Scientist: Which surface of the target, the DUF1436 family protein from Methylocystis heyeri, does this minibinder cover?

Colleague: It covers two helices and the edge of a strand. The surface mixes exposed aromatic rings with many arginines and lysines, plus a few acidic spots. Nothing here has been measured in a laboratory; a structure prediction model supplies both the structures and the judgement of each interface.

Scientist: These are the two starting sequences.
Target: MWPPDPVFSKAERYVRCYRNWQAEAMRRYGYKTKRAFHKNMDWCITKRSEGKITIQPHKRDAKPEYWEDLPSEKDVVIAETNDAAVVGAALRLALERCE
Starting binder: DSSPRAPLAFETGVSSDDSVGREIRRRLRENGVPVDVPVDRDGDDVVRQFLAFDADDATIAIALQVFYDVAAEAEASGSDEVTVVIGYARFRPA

Folding the sequences together gives this model.
């Protein structure tokens, strides 16, 4: 289930919510198939811990709708901040590291 | 990526009761974050989606602060673990 943490006990509902998001993104950006959507999307996940924001780039799995972790050396780590330019630059750097 | 400012979208799931999801939505609206939130008709599911398309850097920074602040507040007030998954997507032309 993408991009779920396996601790979610209501996986079926999360899959439904993800599919709604995917369908809207496909409509909005003109993708005709899930494969085209998956191929043309870069994906990052954020977490916050101990006063820092870590942005984790991912790579596409061969299976559609799945993403693989990259080594933690690829993570972009910044101090927690409300500065939009700092957050945006860090996110775009992490997106450039996606595979 | 041929574009340094390609449009971004985000999706997040929150594993908590309806009150956490409502508070997140309230704060996002208060701060002018344009989120498109699908209706979850089951009503008792603790996973909520908050969707934004074509978000700029300011919107992303505000959304991050709201998500993490509300999660921290809920945990401090005695809620069980509040899981926030925040994904960011960059879309290229098909």
């Amino acid at each position: 289930m993408w991009p779920p943490d396996p601790v979610f006990s209501k996986a079926e509902r999360y899959v439904r919510c993800y599919r709604n998001w995917q369908a809207e993104a496909m409509r909005r950006y003109g993708y005709k198939t899930k494969r085209a959507f998956h191929k043309n999307m870069d994906w990052c996940i954020t977490k916050r811990s101990e006063g820092k924001i870590t942005i984790q780039p991912h790579k596409r799995d061969a299976k559609p709708e799945y993403w693989e972790d990259l080594p933690s050396e690829k993570d972009v780590v910044i101090a927690e901040t409300n500065d939009a330019a700092v957050v945006g630059a860090a996110l775009r750097l992490a997106l450039e590291r996606c595979e | 990526d041929s574009s340094p400012r390609a449009p971004l979208a985000f999706e997040t799931g929150v594993s908590s009761d309806d009150s956490v999801g409502r508070e997140i939505r309230r704060r996002l609206r208060e701060n002018g974050v344009p989120v498109d939130v699908p209706v979850d008709r089951d009503g008792d599911d603790v996973v909520r989606q908050f969707l934004a398309f074509d978000a700029d850097d300011a919107t992303i920074a505000i959304a991050l602060q709201v998500f993490y602040d509300v999660a921290a507040e809920a945990e401090a007030s005695g809620s069980d673990e509040v899981t926030v998954v925040i994904g960011y997507a960059r879309f290229r032309p098909a």
How does the binder sit?

Colleague: Its last strand pairs with the target's strand through backbone hydrogen bonds to Asp42, Cys44 and Thr46. Its second helix lies near the target's Ala84, Gly88 and Leu91, and other side chains gather around the target's Trp21.

Scientist: The first variant carries D57N, Y88V and R90Y. What do the old residues do?

Colleague: Asp57, on helix 2, makes a salt bridge with the target's Arg92. On strand 4, Tyr88 rests on Thr46 and Leu91, while Arg90 makes a salt bridge with Asp42. The variant ranks lower than the starting design, which stays the best design so far. The backbone pairing survives, and Val88 keeps Leu91, but both salt bridges disappear. Their loss is a plausible reason, though the three mutations can't be separated.

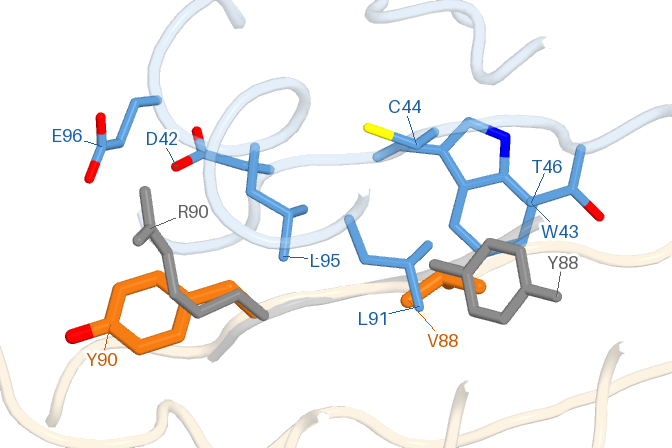
Close-up of Y88V and R90Y, with the old side chains gray, the new ones orange and target residues including Asp42, Thr46, Leu91 and Leu95 blue. Dashes in these pictures mark polar contacts in a single prediction; the description keeps to bonds found in a majority of the models.

Scientist: Next, Y88V appears again, this time with D36R and F91I. What is at those positions?

Colleague: Asp36, on strand 2, sits near the target's Glu24, so two negative charges face each other. Phe91, on strand 4, spreads over Trp21, Ala25, Tyr29, Tyr31, Phe37 and Met41. This variant is predicted to bind far better, and it becomes the best design so far. Arg36 now forms a salt bridge with Glu24, while Ile91 keeps Trp21, Tyr29 and Phe37. Turning a repulsion into an attraction probably helps, but no variant tests D36R alone.

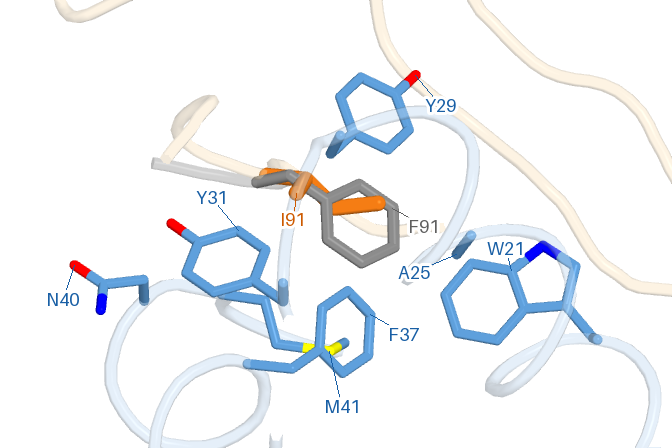
Close-up of F91I beside the target's Trp21, Ala25, Tyr29, Tyr31, Phe37, Asn40 and Met41.

Scientist: What about S15R with D44R, built on that design?

Colleague: Ser15, on strand 1, touches the target's Lys10 and has a backbone hydrogen bond to Tyr14. Asp44, in a loop, only grazes Arg13. In silico, the variant underperforms the best design so far, which is kept. Neither new arginine holds on to the target. This edge is already positively charged, with Lys10 and Arg13, so extra positive charge is likely unwelcome.

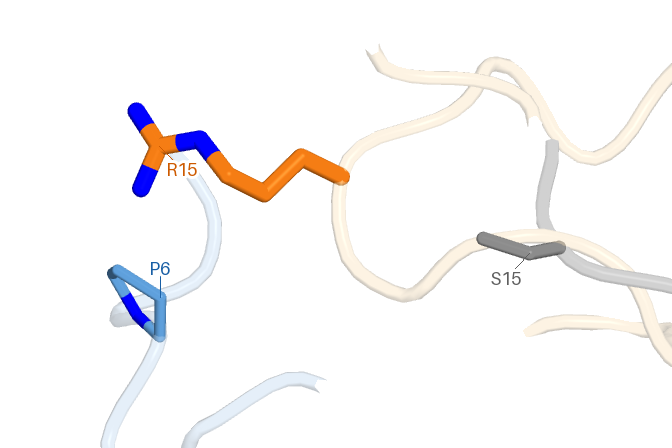
Close-up of S15R near the target's Pro6, with the old binder laid onto the new pose.

Scientist: Then come F10Y and D57N. What is at stake there?

Colleague: Phe10, on strand 1, brushes Trp21, and Asp57 still has its salt bridge with Arg92. The pair ranks much lower, so the best design so far doesn't change. The binder shifts on the target, Tyr10 touches nothing, and Asn57 rests on Arg92 without a salt bridge. Leu8 and Glu11 lose contacts too. With the whole pose moved, the contacts don't single out a cause.

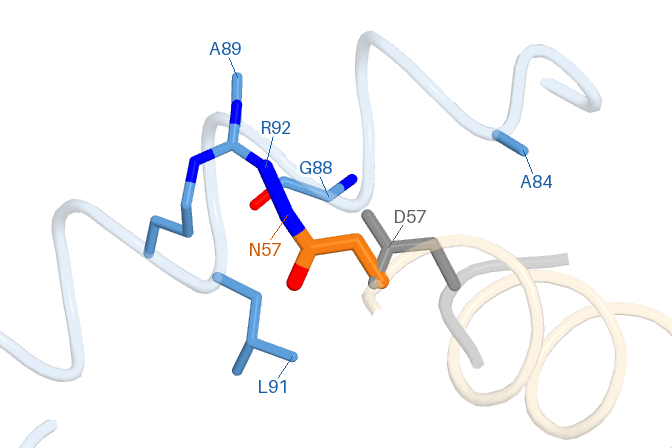
Close-up of D57N beside the target's Ala84, Gly88, Ala89, Leu91 and Arg92.

Scientist: Now Q49W and D69Q. What do the originals contribute?

Colleague: The side chain of Gln49, on strand 3, hydrogen-bonds to the backbone of the target's Cys17. Asp69, on helix 2, forms a salt bridge with Arg48. Together the mutations are predicted to bind far worse, and the earlier design is retained. Trp49 still touches Cys17 but without the hydrogen bond, and Gln69 makes no lasting contact. Losing the charge opposite Arg48 may matter as much as the change at 49.

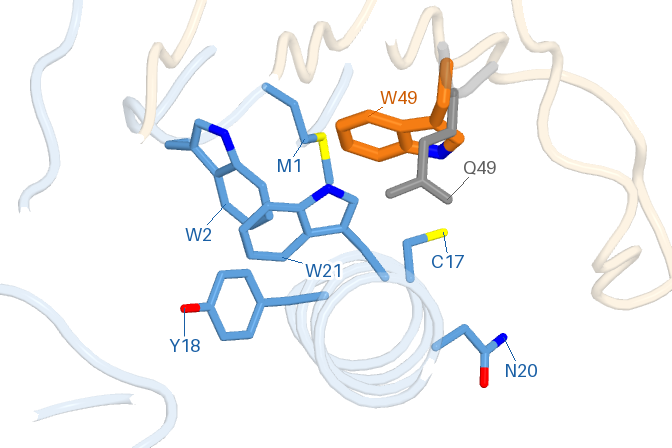
Close-up of Q49W beside the target's Met1, Trp2, Cys17, Tyr18, Asn20 and Trp21.

Scientist: The next variant has G13M and R92E. What do Gly13 and Arg92 touch?

Colleague: Gly13, on strand 1, has only a marginal contact with the target's Tyr14. The binder's Arg92, in the closing loop, holds Tyr31 and Asn40 through its backbone. The variant outperforms its parent in silico and becomes the best design so far. Met13 reaches Trp2, Tyr14 and Cys17, while Glu92 keeps the same backbone bonds. The larger nonpolar side chain at 13 is a likely contributor; the contacts don't show what R92E adds.

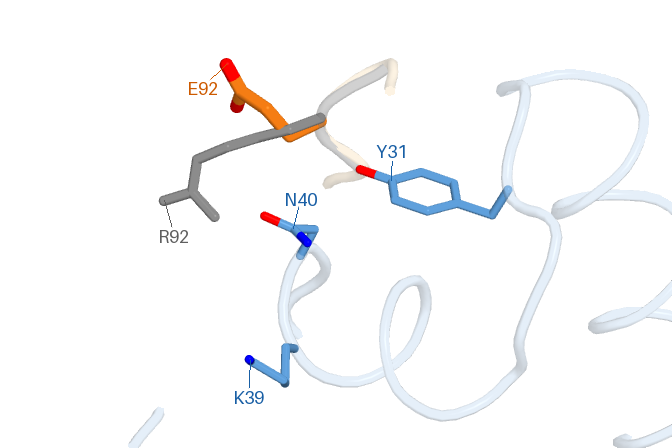
Close-up of R92E beside the target's Tyr31, Lys39 and Asn40.

Scientist: What happens with E11L and D40E?

Colleague: Glu11, on strand 1, lies against Trp21, and Asp40, on strand 2, forms a salt bridge with the target's Arg16. The variant ranks level with the best design so far and isn't carried forward. Leu11 touches Tyr18, Trp21 and Trp43, and Glu40 keeps the salt bridge. Meanwhile, Gln49 trades its bond to the Cys17 backbone for one to Asn20. Gains and losses may simply cancel.

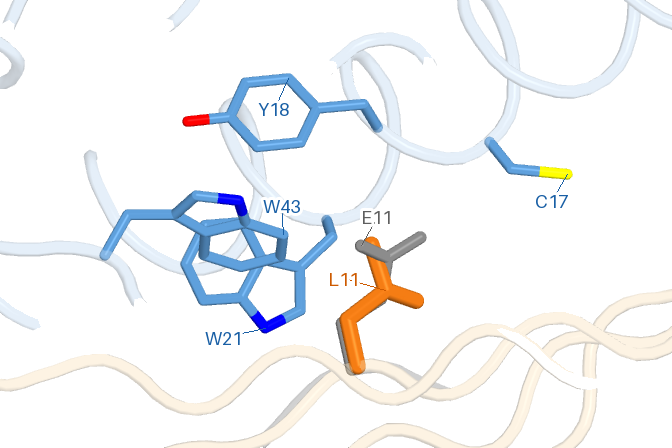
Close-up of E11L beside the target's Cys17, Tyr18, Trp21 and Trp43.

Scientist: Position 49 returns in Q49V, paired with V88T. What are the starting contacts?

Colleague: Gln49 has its side-chain hydrogen bond to the Cys17 backbone. Val88 sits on Leu91 and pairs with Cys44 through the backbone. The prediction is much worse binding, so this variant is dropped. The pose shifts, Val49 touches nothing, and Arg36 loses its salt bridge with Glu24. Thr88 keeps both of its predecessor's contacts, so the loss of a polar group at 49 is the more visible change, though not an isolated one.

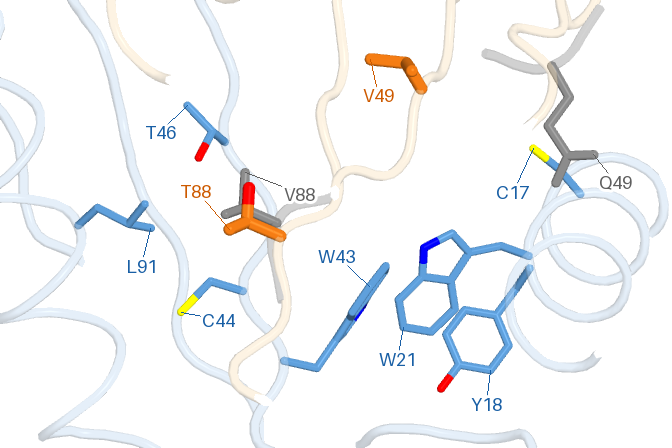
Close-up of V88T and Q49V, with target residues including Cys17, Trp21, Cys44 and Leu91.

Scientist: And A6Q with G87L?

Colleague: Ala6, in the first loop, hydrogen-bonds to the target's Arg92 through its backbone. Gly87, on strand 4, just skims Trp43, Cys44 and Ile45. No real difference is predicted, and the best design so far stays in place. Gln6 keeps the backbone bond, as its side chain isn't involved. Leu87 gains contact with Trp21 and Trp43, yet the ranking doesn't rise, and the contacts don't say why.

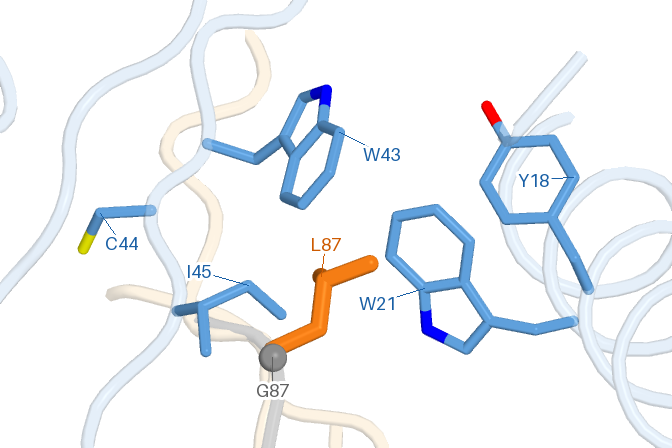
Close-up of G87L beside the target's Tyr18, Trp21, Trp43, Cys44 and Ile45.

Scientist: Three mutations come next, E11D, D44L and Q49N. What do they replace?

Colleague: They replace Glu11 on Trp21, Asp44 at the fringe near Arg13, and Gln49 with its bond to the Cys17 backbone. The variant ranks lower, and its parent is kept. Asp11 gains a hydrogen bond to Tyr29, but Asn49 only skims Cys17 and Leu44 only skims the target's Phe8. Asparagine is shorter than glutamine, which may explain the lost bond at 49; the other two mutations could also contribute.

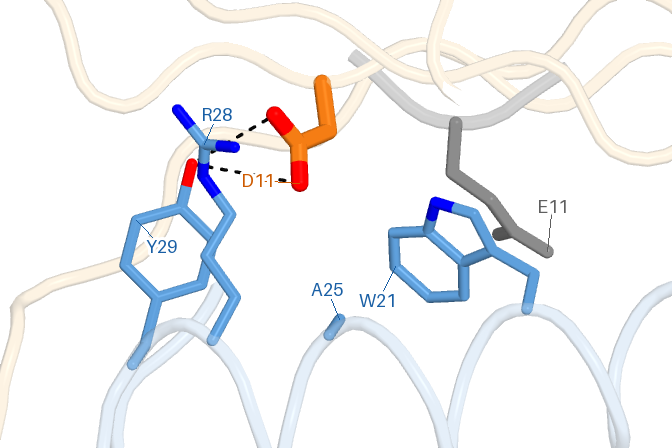
Close-up of E11D beside the target's Trp21, Ala25, Arg28 and Tyr29, with the old binder laid onto the new pose.

Scientist: How about D54S and A89L?

Colleague: Asp54, in a loop, hydrogen-bonds to the target's Tyr29 with both its side chain and its backbone. Ala89, on strand 4, sits against Trp21 and Trp43. This variant is predicted to bind worse, leaving the best design so far unchanged. Leu89 adds contact with Met41, but Ser54 no longer reaches the target. Losing the bonds to Tyr29 is a reasonable explanation, although A89L might also do harm.

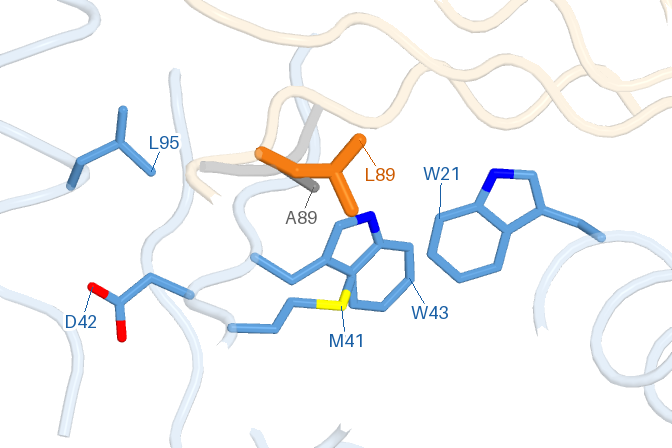
Close-up of A89L beside the target's Trp21, Met41, Asp42, Trp43 and Leu95.

Scientist: Next are R5L, A58F and A61P. What do those residues do?

Colleague: Arg5, in the first loop, lies against the target's Arg92 despite their like charges. On helix 2, Ala58 brushes Ala84, and Ala61 sits on Ala84 and Val87. In silico, the variant underperforms by a wide margin, so it goes no further. The pose shifts, Leu5 lands near Glu24 and Tyr29, and Phe58 and Pro61 lose the target. Proline tends to disrupt helices, so A61P is a suspect, but three changes came at once.

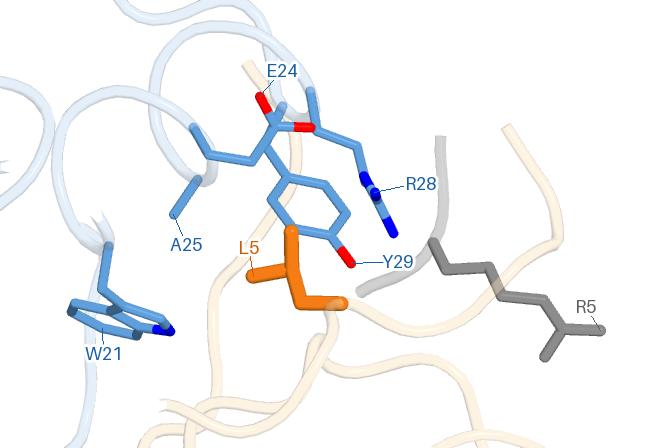
Close-up of R5L beside the target's Trp21, Glu24, Ala25, Arg28 and Tyr29, with the old binder laid onto the new pose.

Scientist: E11L comes back, now with P38R. What does Pro38 touch?

Colleague: Nothing on the target, although it sits on strand 2; Glu11 is still on Trp21. The variant ranks higher and becomes the best design so far. Leu11 again reaches Tyr18, Trp21 and Trp43. Arg38 forms a salt bridge with Glu24, and its side chain hydrogen-bonds to the backbone of Asn20. Since E11L with D40E made no difference, Arg38's new contacts are a likely source of the gain, but P38R is never tried alone.

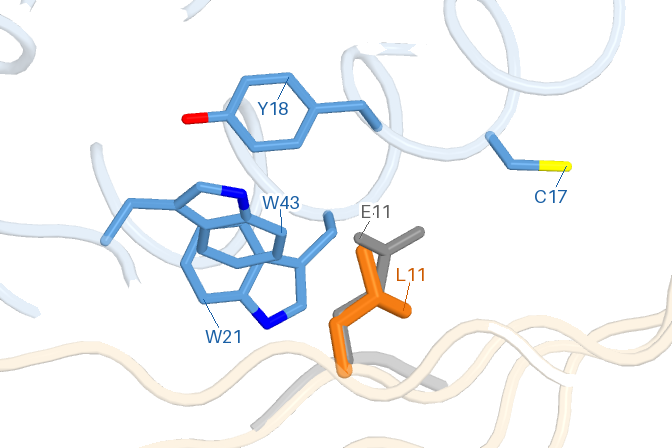
Close-up of E11L beside the target's Cys17, Tyr18, Trp21 and Trp43.

Scientist: Do L51I and A58R change anything?

Colleague: Leu51, on strand 3, covers part of Trp21, and Ala58 has its slight contact with Ala84. The variant performs on a par with the best design so far, which remains. Ile51 still covers Trp21, and Arg58 does no more at Ala84 than alanine did. Leucine and isoleucine are close in size and equally nonpolar, which fits the flat result.

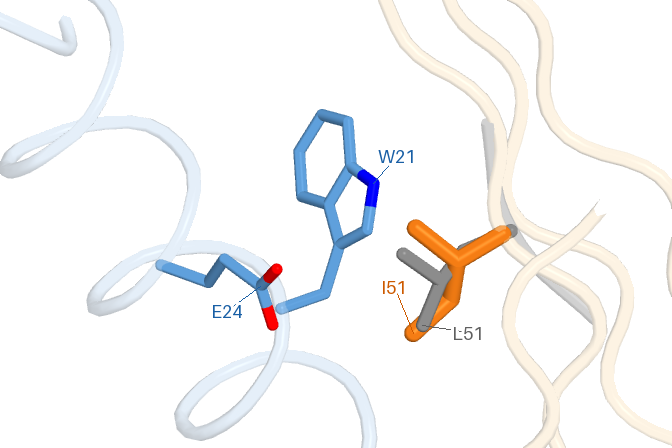
Close-up of L51I beside the target's Trp21 and Glu24.

Scientist: And L8R with D57N?

Colleague: Leu8, in the first loop, nestles among the target's Leu91, Arg92 and Leu95. Asp57 has its salt bridge with Arg92. The pair is predicted to bind worse and is set aside. Arg8 keeps Leu95 but puts a positive charge near Arg92, while Asn57 keeps only Gly88. The like charges at 8 may be the problem, though D57N could contribute.

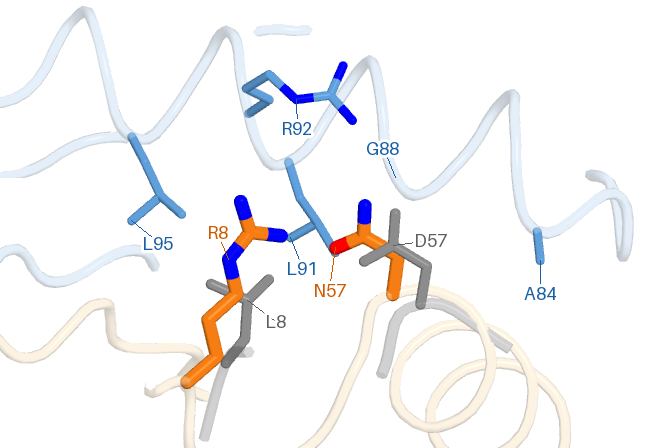
Close-up of L8R and D57N beside the target's Ala84, Gly88, Leu91, Arg92 and Leu95.

Scientist: What about A6N and F53H?

Colleague: Ala6 offers its backbone bond to Arg92. Phe53, in a loop, covers Trp21, Glu24, Ala25, Arg28 and Tyr29. The ranking is essentially unchanged, and the best design so far is kept. Asn6 preserves the backbone bond. His53 loses Glu24 but gains a hydrogen bond to Tyr29, while Asp54 gives up its own. Histidine is also aromatic, which may be why the swap is tolerated.

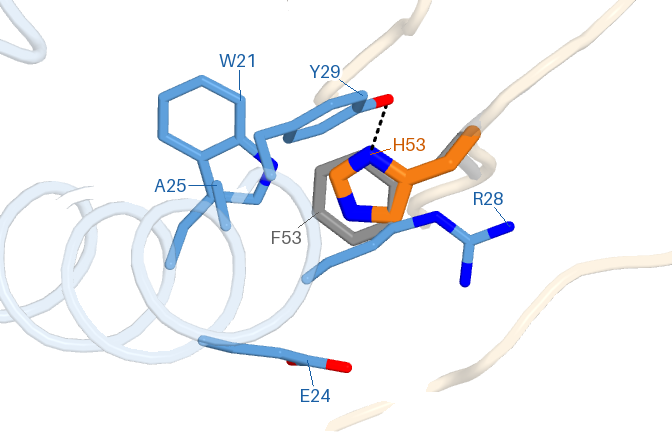
Close-up of F53H beside the target's Trp21, Glu24, Ala25, Arg28 and Tyr29.

Scientist: Then D57N with A58R?

Colleague: These replace Asp57, with its salt bridge to Arg92, and Ala58, at the margin near Ala84. The result is a tie, so nothing is carried forward. Asn57 hydrogen-bonds to Arg92, and Arg58 still only skims Ala84. That new bond may make up for the lost salt bridge.

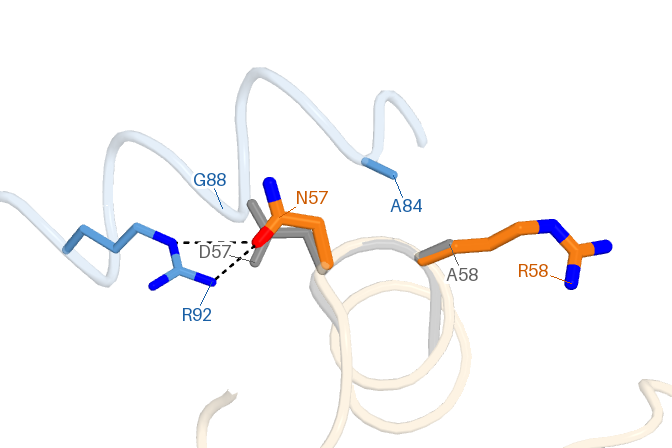
Close-up of D57N and A58R beside the target's Ala84, Gly88 and Arg92.

Scientist: That was the last variant. Which design comes out on top?

Colleague: The one that brought in E11L and P38R, which also carries D36R, Y88V, F91I, G13M and R92E. It is predicted to bind far better than the starting design.
Final binder: DSSPRAPLAFLTMVSSDDSVGREIRRRLRENGVPVRVRVDRDGDDVVRQFLAFDADDATIAIALQVFYDVAAEAEASGSDEVTVVIGVARIEPA

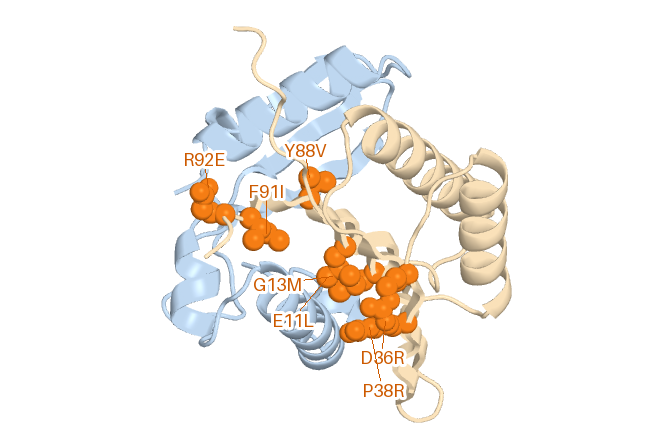
The whole final complex, with the target pale blue, the binder pale orange and the side chains that differ from the start shown as orange spheres.

Scientist: So what does this target want from a binder?

Colleague: The predictions favor a strand paired with the target's strand, as at binder positions 86, 88 and 90, with a modest nonpolar residue such as valine at 88. Around Trp21, they favor nonpolar or aromatic side chains: leucine at 11, leucine or isoleucine at 51, phenylalanine or histidine at 53, and isoleucine at 91. Methionine at 13 suits the neighboring patch of Trp2, Tyr14 and Cys17.

Scientist: And the charged spots?

Colleague: Glu24 appears to welcome arginine at 36 and 38. Acidic residues suit the basic patches, with Asp40 facing Arg16, Asp45 facing Arg13 and Asp69 facing Arg48. At 57, aspartate pairs with Arg92; asparagine appears in three lower-ranked variants but is tolerated alongside A58R, so the charge looks useful rather than essential. Glutamine at 49 is the safest choice, since tryptophan, valine and asparagine all came in variants that ranked lower, each with other changes.

Scientist: What should be avoided?

Colleague: The predictions advise against adding arginine near the target's own basic residues, as at 8, 15 and 44, and against losing Asp54's bonds to Tyr29. Proline at 61 within the helix also looks risky. Those warnings come from combined mutations, so each remains a suspicion until it is tested alone.